# Reading a Minibinder Against a Halobacterial Output Domain

The target is a halobacterial output domain-containing protein from *Halorussus*.

Target sequence: MSEKQSAVRRKTLLTHELEADQTPSEGVVAAVSSASGTDPGAMEPLATSIDPDAVDALFADHYDGTARGTGLVQFSYAGYEVVVNGDGLVSVLDDS

Starting binder sequence: ERRIRRTWSDGSKVELVYRRDAADPNDPVLDAPGNVVLLEADGAGSLSKRTVRSLVALQRRNPDLISREELDALFAIFRSLAAAQ

Co-folded model of the target and the binder:
């Protein structure tokens, strides 16, 4: 068995696909809100875990049509492990 | 361990790996183009002086691989991750 999703002890709770007008930082809050059942307005501010403007800047070249490849940022937020992928996917893992 | 990874479609890549307590005074990946760059920090989130100089030098030698704006964003992300624990 070589499935890496199954090899990670933490399960992927959901994967959120970024909308065309949604920034990566907005997608992180939306994804964790959905996974936790907490309204976005009641969520812990993302800025306490990672600089949201810096995350958006890092992935900005994927929004101007430049074919630069993929990237990944992994961090903890609101009790979850979050992975932002340059392909426009945000994955929320159980990090409790 | 926290990771920041960039891989370009032409097969070149830069992979930045934050290690909270790791120190690697031998950092040979910085001597080869398009290779993995390790970000090493103490428990307070400071990068080693050698690693900072090597990453800046890598960017200056390869501005098409890493823009200055991307370098600034990477440093800001790294500082925020270290502060957040």
């Amino acid at each position: 068995m070589s499935e890496k999703q199954s090899a990670v002890r933490r399960k992927t709770l959901l994967t959120h696909e970024l909308e065309a007008d949604q920034t990566p930082s907005e997608g992180v809050v939306a994804a964790v809100s959905s996974a936790s059942g907490t309204d976005p307005g009641a969520m812990e501010p993302l800025a306490t875990s990672i600089d949201p403007d810096a995350v958006d800047a890092l992935f900005a070249d994927h929004y101007d049509g430049t074919a630069r490849g993929t990237g990944l940022v992994q961090f903890s937020y609101a009790g979850y492990e979050v992975v932002v992928n340059g392909d426009g996917l945000v994955s929320v893992l159980d990090d409790s | 361990e926290r990771r920041i990874r960039r891989t370009w479609s032409d097969g070149s890549k830069v992979e930045l790996v934050y290690r909270r307590d790791a120190a690697d005074p031998n950092d040979p990946v910085l001597d080869a183009p398009g290779n993995v760059v390790l970000l090493e920090a103490d428990g307070a989130g400071s990068l080693s002086k050698r690693t900072v100089r090597s990453l800046v030098a890598l960017q200056r030698r390869n501005p098409d691989l890493i823009s200055r704006e991307e370098l600034d964003a990477l440093f800001a992300i790294f500082r925020s991750l270290a502060a957040a624990q």

Every structure and every binding outcome described here was computed; none was measured in the laboratory.

## First strand, second helix and the loops between

The first mutant carried T7->Q/W8->D/A73->D/S80->R, two changes in the binder's first strand and two in its second helix. The starting design, which was the first working design, had no trustworthy predicted placement on the target, so the old contacts were unknown. Probably, T7->Q/W8->D/A73->D/S80->R left the binder binding the target less tightly. The mutant had no reliable placement either, so contacts cannot explain the drop. The starting design stayed in use.

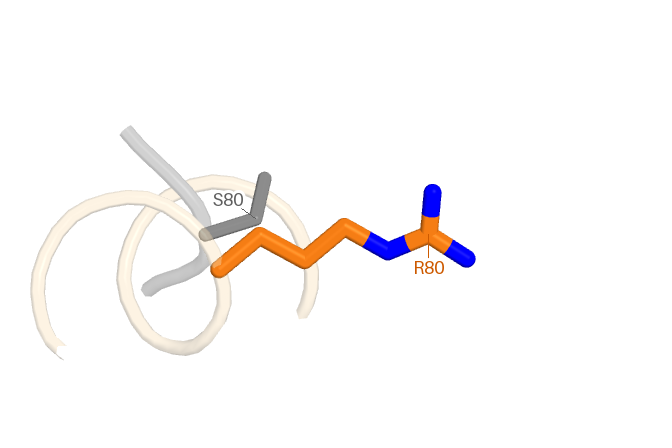
Close-up of S80->R, with the old side chain gray and the new one orange, the old binder laid onto the new pose; no target residue (blue) is close enough to be drawn. Throughout, dashed lines are the polar contacts of just the one model drawn; only those that persist from model to model count as bonds in the text.

The next mutant combined S46->V, in a binder loop, with E70->D, in the second helix. Again, the old contacts were unknown. Introduced into this binder, S46->V/E70->D was predicted to be a large improvement for binding. A confident placement appeared, in which D70 hydrogen-bonded to the target's H62 while V46 touched nothing consistently. The shorter acidic side chain may have suited that spot, but the two changes were not separated. Both were carried forward.

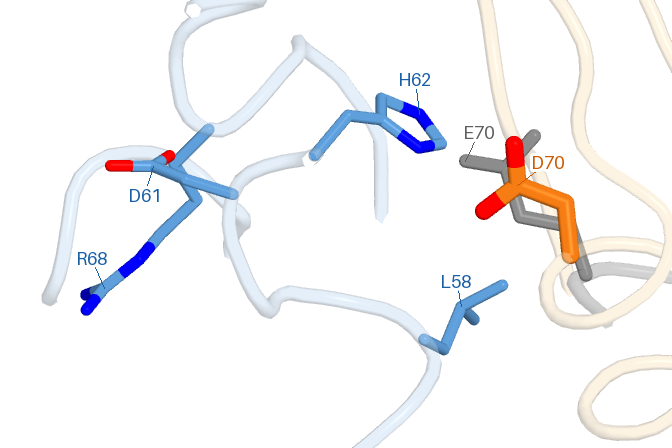
Close-up of E70->D with the target's L58, D61, H62 and R68.

From this new working design, V14->I/D70->E was tried. V14, in the second strand, had no steady contact, and D70 held the hydrogen bond to the target's H62. If V14->I/D70->E were introduced into the binder, binding to the target was predicted to weaken greatly. The confident placement vanished. Glutamate keeps the negative charge but is longer, so reach may matter at position 70, although V14->I could have contributed. The working design stayed as it was.

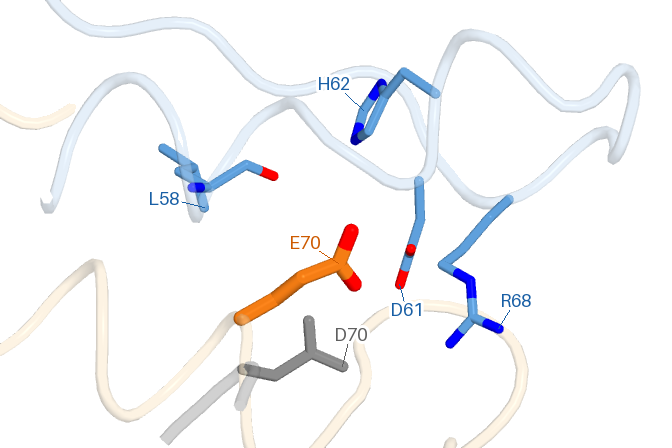
Close-up of D70->E with the target's L58, D61, H62 and R68.

Next came R3->Y/R6->Y/L74->I/A84->V. In the working design, R3 paired backbone to backbone with the target's Q74, R6 and L74 both lay against its L58, and A84 rested on its S49. Computed for R3->Y/R6->Y/L74->I/A84->V: much weaker binding to the target. No dependable contacts remained to compare. Two arginines gave up their positive charge and two apolar side chains changed shape, any of which might have hurt. None of the four was kept.

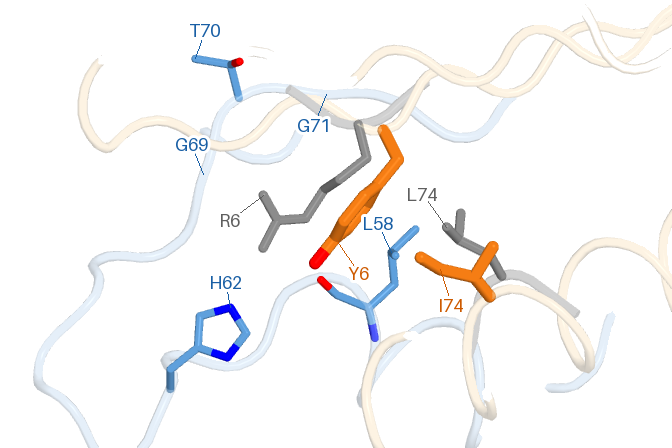
Close-up of R6->Y and L74->I, the mutant laid onto the earlier design's pose, with the target's L58, H62, G69, T70 and G71.

The following mutant was W8->N/L65->T. W8 only grazed the target's H62, and L65, in the loop before the second helix, had no lasting contact. W8->N/L65->T — predicted call: much worse. The placement was lost. Both changes swapped a large, mostly apolar side chain for a smaller polar one, which may have cost the binder some of its own stability, since so little target contact was at stake. The working design was unchanged.

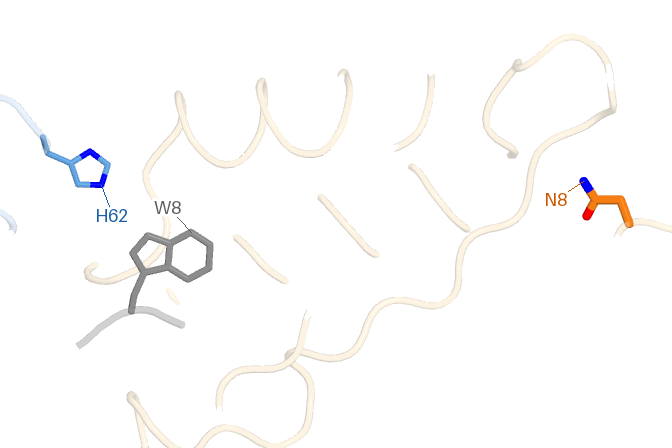
Close-up of W8->N, the mutant laid onto the earlier design's pose, with the target's H62.

## Along the second helix

S80->W/L81->I changed two neighbors near the end of the second helix. S80 sat against the target's I50 and D51, and its side chain hydrogen-bonded to the backbone of D51; L81 lay against I50. Probably, S80->W/L81->I left the binder binding the target far less tightly. The model no longer found a convincing placement. Tryptophan is much bulkier than serine and may not have fitted there, though L81->I was not tested apart from it. The working design held.

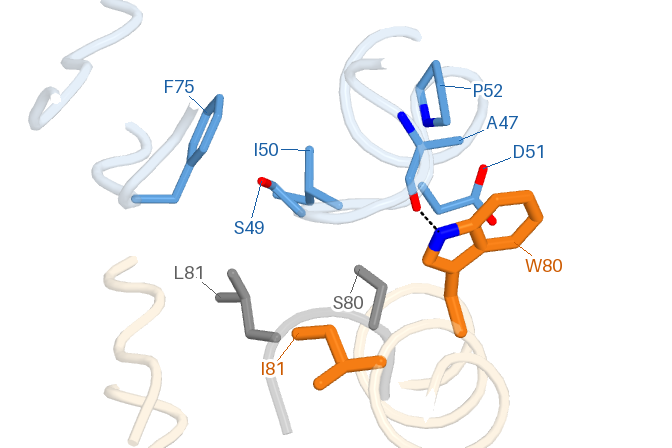
Close-up of S80->W and L81->I with the target's A47, S49, I50, D51, P52 and F75.

W8->Y/L81->M returned to two positions already seen. W8 still brushed H62 on the target, and L81 still lay against I50. Introduced into this binder, W8->Y/L81->M was predicted to be a large setback for binding. With no reliable placement, no new contacts could be read. Tyrosine is aromatic but smaller and more polar than tryptophan, so aromaticity alone may not have been enough at position 8. Neither change was kept.

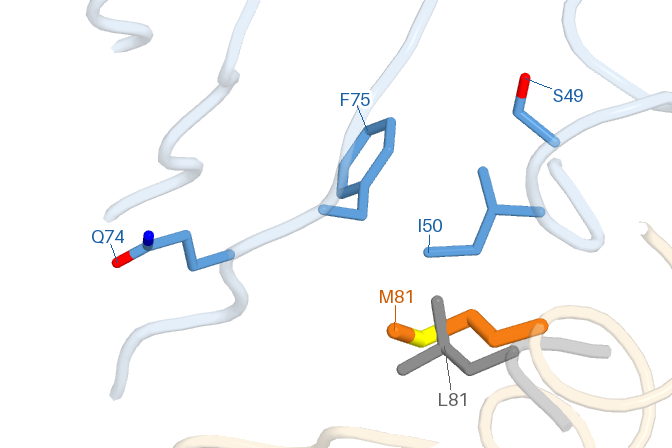
Close-up of L81->M with the target's S49, I50, Q74 and F75.

The next mutant was R6->S/I77->Y/L81->W. R6 lay against the target's L58 and L81 against its I50, while I77 nestled among I50, A54, V55, L58 and V73. If R6->S/I77->Y/L81->W were introduced into the binder, binding to the target was predicted to weaken greatly. The placement fell apart. Two larger aromatic side chains may have been too big for an apolar surface already filled by isoleucine and leucine. The working design stayed.

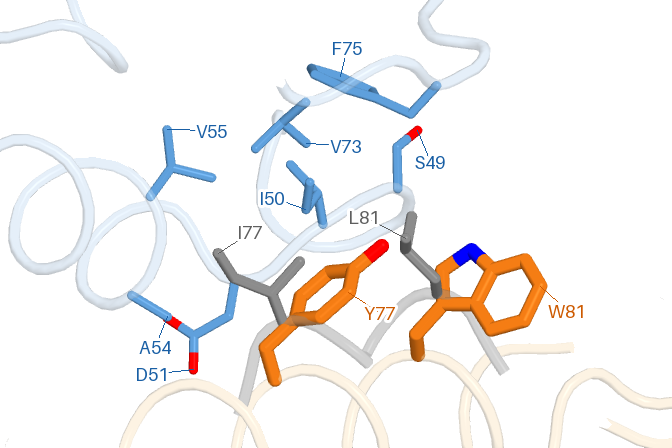
Close-up of I77->Y and L81->W, the mutant laid onto the earlier design's pose, with the target's S49, I50, D51, A54, V55, V73 and F75.

L65->W/A76->L followed. L65 had no steady contact, and A76, in the second helix, made only marginal contact with the target's D51 and A54. Computed for L65->W/A76->L: much weaker binding to the target. Nothing trustworthy remained of the interface. Leucine is larger than alanine and may have crowded the helix against the target, but L65->W could equally have been at fault. The working design was retained.

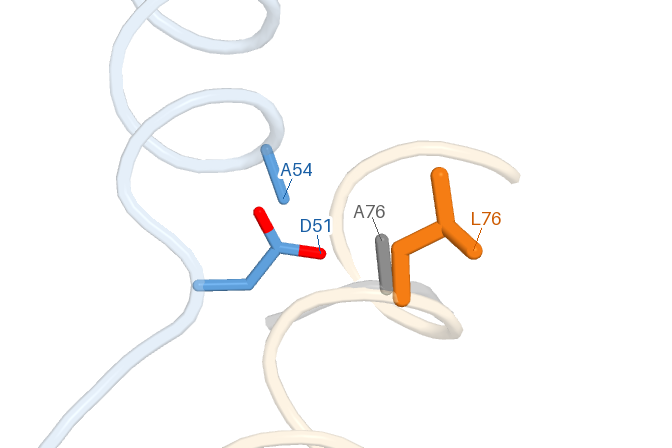
Close-up of A76->L with the target's D51 and A54.

## The first strand at the target's edge

R3->H/R5->T/T7->Q altered three alternating strand residues. Each paired backbone to backbone with the target: R3 with Q74, R5 with L72 and T7 with T70. R5's side chain also lay along L72. R3->H/R5->T/T7->Q — predicted call: worse. Here the placement survived, and all three backbone pairings with it. T5 exchanged the side-chain packing on L72 for a side-chain hydrogen bond to L72's backbone. Losing arginine's long, charged side chains may have mattered more than that gain. The working design continued.

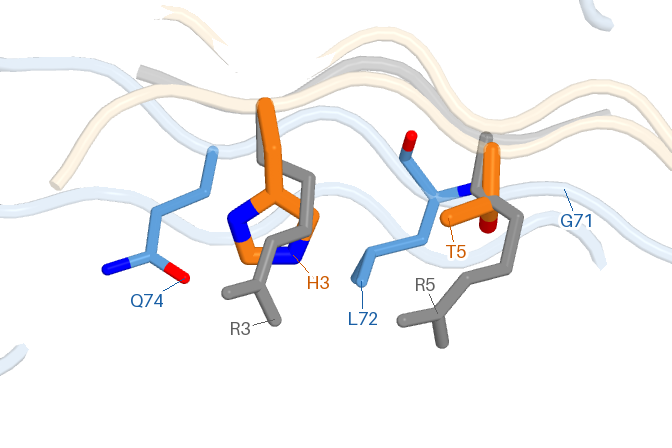
Close-up of R3->H and R5->T with the target's G71, L72 and Q74.

I4->F/T7->V/S9->D/F75->I was tried next. I4 made light contact with the target's L58, L72 and V73, and T7 paired with T70 through its backbone. S9, in the loop after the strand, and F75, in the second helix, had no steady contact. Probably, I4->F/T7->V/S9->D/F75->I left the binder binding the target more tightly.

The binder shifted on the target. F4 now packed against I50, L58, V73 and F75; V7 paired with L72 and lay against it. D9 sat by G69 and T70, its side chain hydrogen-bonding to the backbone of T70 and G71. R5 now paired with Q74, replacing R3 there, and gave up its own contacts with L72. R6 gained a side-chain hydrogen bond to L72's backbone and contact with V73. I75 still touched nothing steadily. A larger aromatic residue at position 4 probably covered more apolar surface, but the gain belongs to the group. All four changes joined the working design.

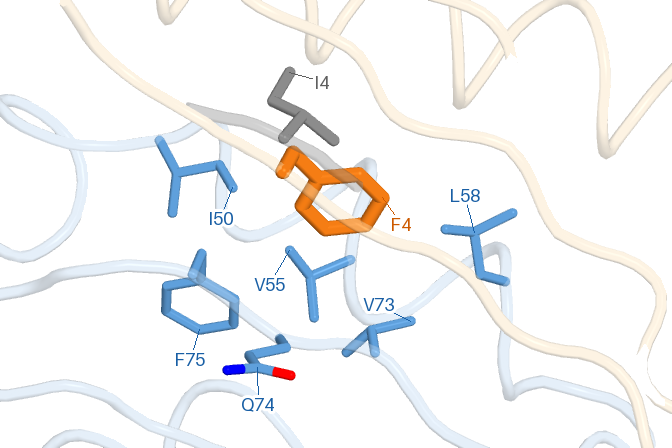
Close-up of I4->F, the old binder laid onto the new pose, with the target's I50, V55, L58, V73, Q74 and F75.

## Where strand and helix meet the target

D9->P/D70->S/I77->V tested this new arrangement. D9 held the contacts just described, D70 now lay against the target's L58, and I77 packed against I50, A54, V55 and L58. Introduced into this binder, D9->P/D70->S/I77->V was predicted to be a large setback for binding. No confident placement was left. Proline cannot replace aspartate's side-chain hydrogen bonds, a plausible part of the loss, but the other two changes may also have counted. The working design remained.

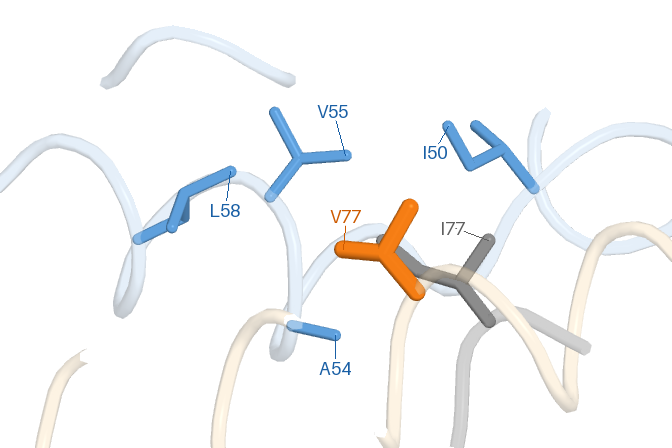
Close-up of I77->V with the target's I50, A54, V55 and L58.

Then came R2->H/R6->G/D70->N. R2 had no steady contact, R6 hydrogen-bonded through its side chain to the backbone of L72 and touched V73, and D70 lay against L58, all on the target. If R2->H/R6->G/D70->N were introduced into the binder, binding to the target was predicted to weaken greatly. The interface could no longer be placed with confidence. Glycine has no side chain with which to replace R6's contacts, which may explain some of the loss. All three changes were dropped.

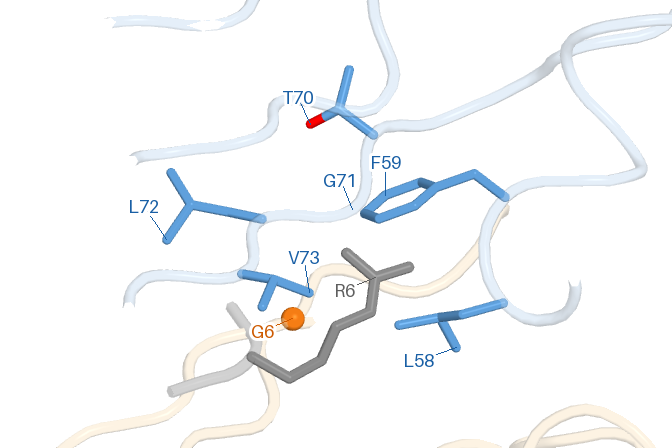
Close-up of R6->G with the target's L58, F59, T70, G71, L72 and V73.

F4->V/A73->E came next. F4 packed against the target's I50, L58, V73 and F75, and A73 sat against A54 and L58. Computed for F4->V/A73->E: much weaker binding to the target. The placement was lost. Valine is smaller than phenylalanine, and glutamate brings charge to an apolar patch; either could have done the damage. F4 and A73 stayed.

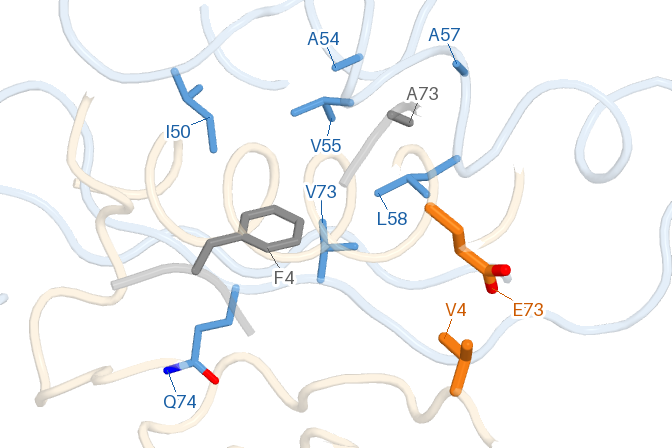
Close-up of F4->V and A73->E, the mutant laid onto the earlier design's pose, with the target's I50, A54, V55, A57, L58, V73 and Q74.

## Supporting positions and the apolar patch

E15->D/R68->P changed the second strand and the start of the second helix. Neither of these binder residues had a steady target contact. E15->D/R68->P — predicted call: better. The new residues touched nothing consistently either, and R6 even lost its contact with the target's V73. The contacts therefore don't explain the gain; proline's stiffness may have helped the binder hold its shape. Both changes entered the working design.

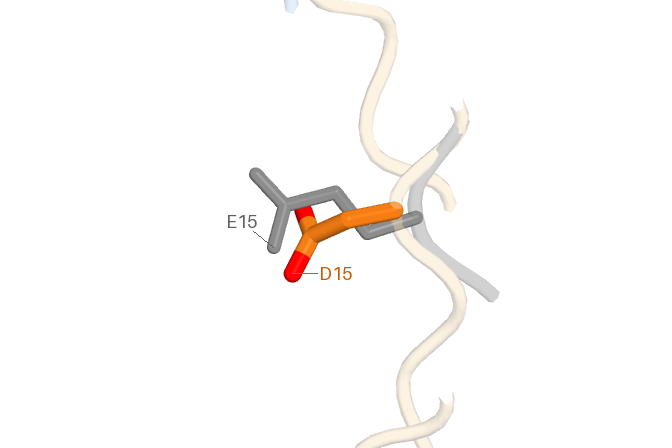
Close-up of E15->D; no target residue is close enough to be drawn.

F4->M/R6->N/I77->M was built on that version. F4 packed against the target's I50, L58, V73 and F75; R6 kept its side-chain hydrogen bond to L72's backbone; I77 sat among I50, A54, V55 and L58. Probably, F4->M/R6->N/I77->M left the binder binding the target far less tightly. No reliable placement emerged. Methionine is apolar but flexible and not aromatic, so it may have been a poor substitute for phenylalanine, though R6->N also removed a charge. The working design stood.

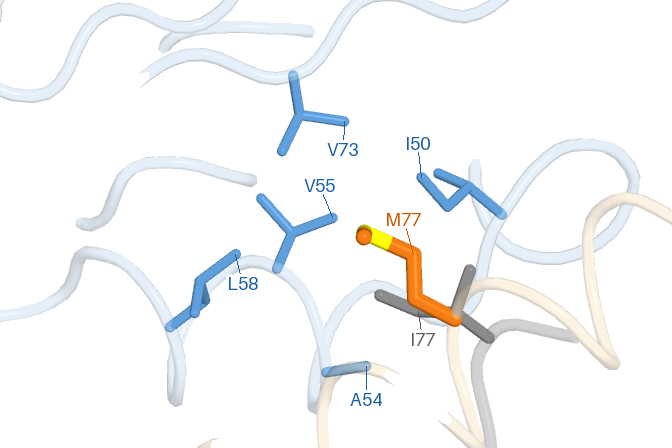
Close-up of I77->M with the target's I50, A54, V55, L58 and V73.

F4->M appeared again in F4->M/R5->V/W8->Q/A73->L. F4 had the same four apolar neighbors, R5 paired backbone to backbone with the target's Q74, W8 just reached G71, and A73 lay against A54 and L58. Introduced into this binder, F4->M/R5->V/W8->Q/A73->L was predicted to be a large setback for binding. The confident placement disappeared. Leucine may have been too large where alanine had fitted, but four changes together cannot be untangled. None was adopted.

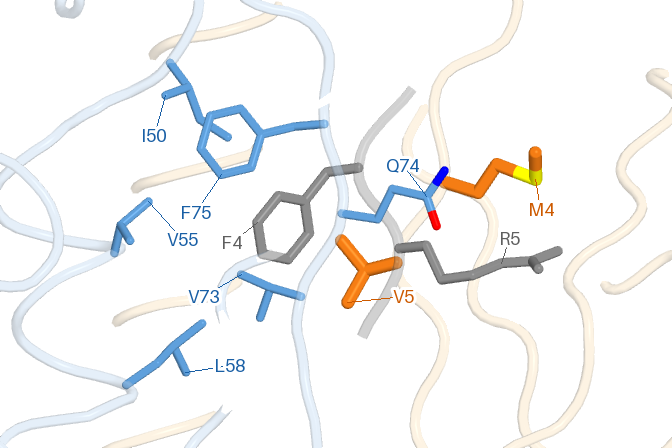
Close-up of F4->M and R5->V, the mutant laid onto the earlier design's pose, with the target's I50, V55, L58, V73, Q74 and F75.

A23->E/D24->P/D42->N altered three loop residues, none with a steady target contact. If A23->E/D24->P/D42->N were introduced into the binder, binding to the target was predicted to improve. The new residues still made no steady contact, while the unchanged D9 gained contact with the target's G69. That small difference hardly accounts for the result, whose cause remains open. The three changes were carried forward.

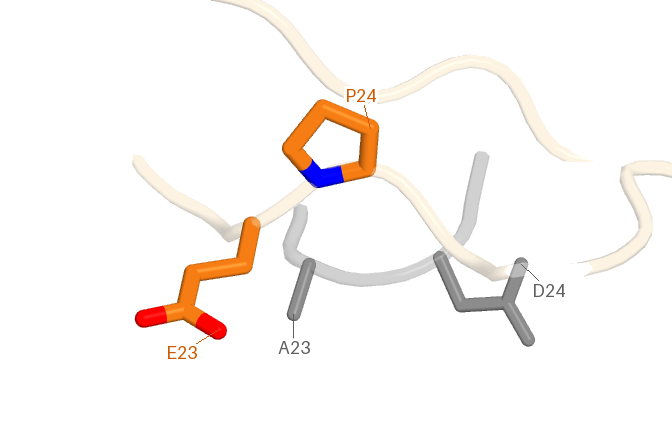
Close-up of A23->E and D24->P; no target residue is close enough to be drawn.

This mutant was the best design overall, with predicted binding far better than the start.

Final binder sequence: ERRFRRVWDDGSKVDLVYRRDAEPPNDPVLDAPGNVVLLEANGAGVLSKRTVRSLVALQRRNPDLISPEDLDALIAIFRSLAAAQ

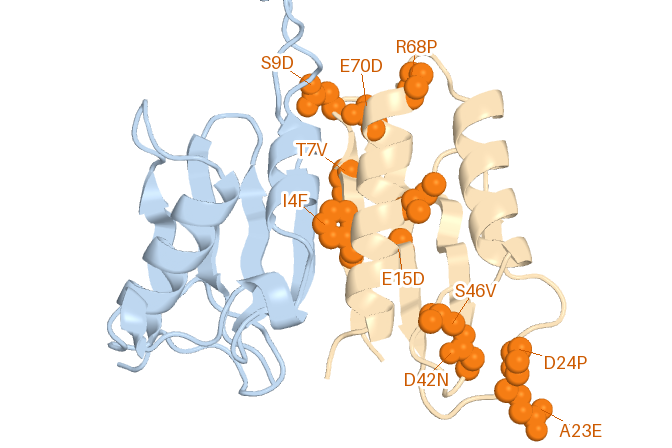
The whole final complex, with the target pale blue, the binder pale orange and the side chains that differ from the start shown as orange spheres.

## What this target wants from a binder

The predictions favor a binder that joins a strand to a helix over the target's apolar patch. In the strand, F4 covers I50, L58, V73 and F75; both valine and methionine there came with large losses, so a big aromatic residue looks the safest choice. R5 and V7 pair through their backbones with Q74 and L72, and V7 adds apolar contact. R6 reaches L72's backbone with its side chain, and every replacement tried there belonged to a failing group.

In the helix, I77, L74 and A73 fill the patch around I50, A54, V55 and L58. The predictions favor keeping I77's size and shape, and a small, uncharged residue at 73. Two polar positions flank the patch: D9 hydrogen-bonds to the T70 and G71 region, and S80 to D51's backbone. D70 lies against L58 and forms a salt bridge with the target's R68; glutamate, serine and asparagine there all accompanied large losses.

What to avoid, then, is charge or extra bulk against the apolar patch, and casual changes to W8, which touches little yet was never replaced successfully. These lessons keep their doubt, because every mutant combined several changes. Two of the gains came from residues that never touch the target, so positions away from the interface deserve attention too.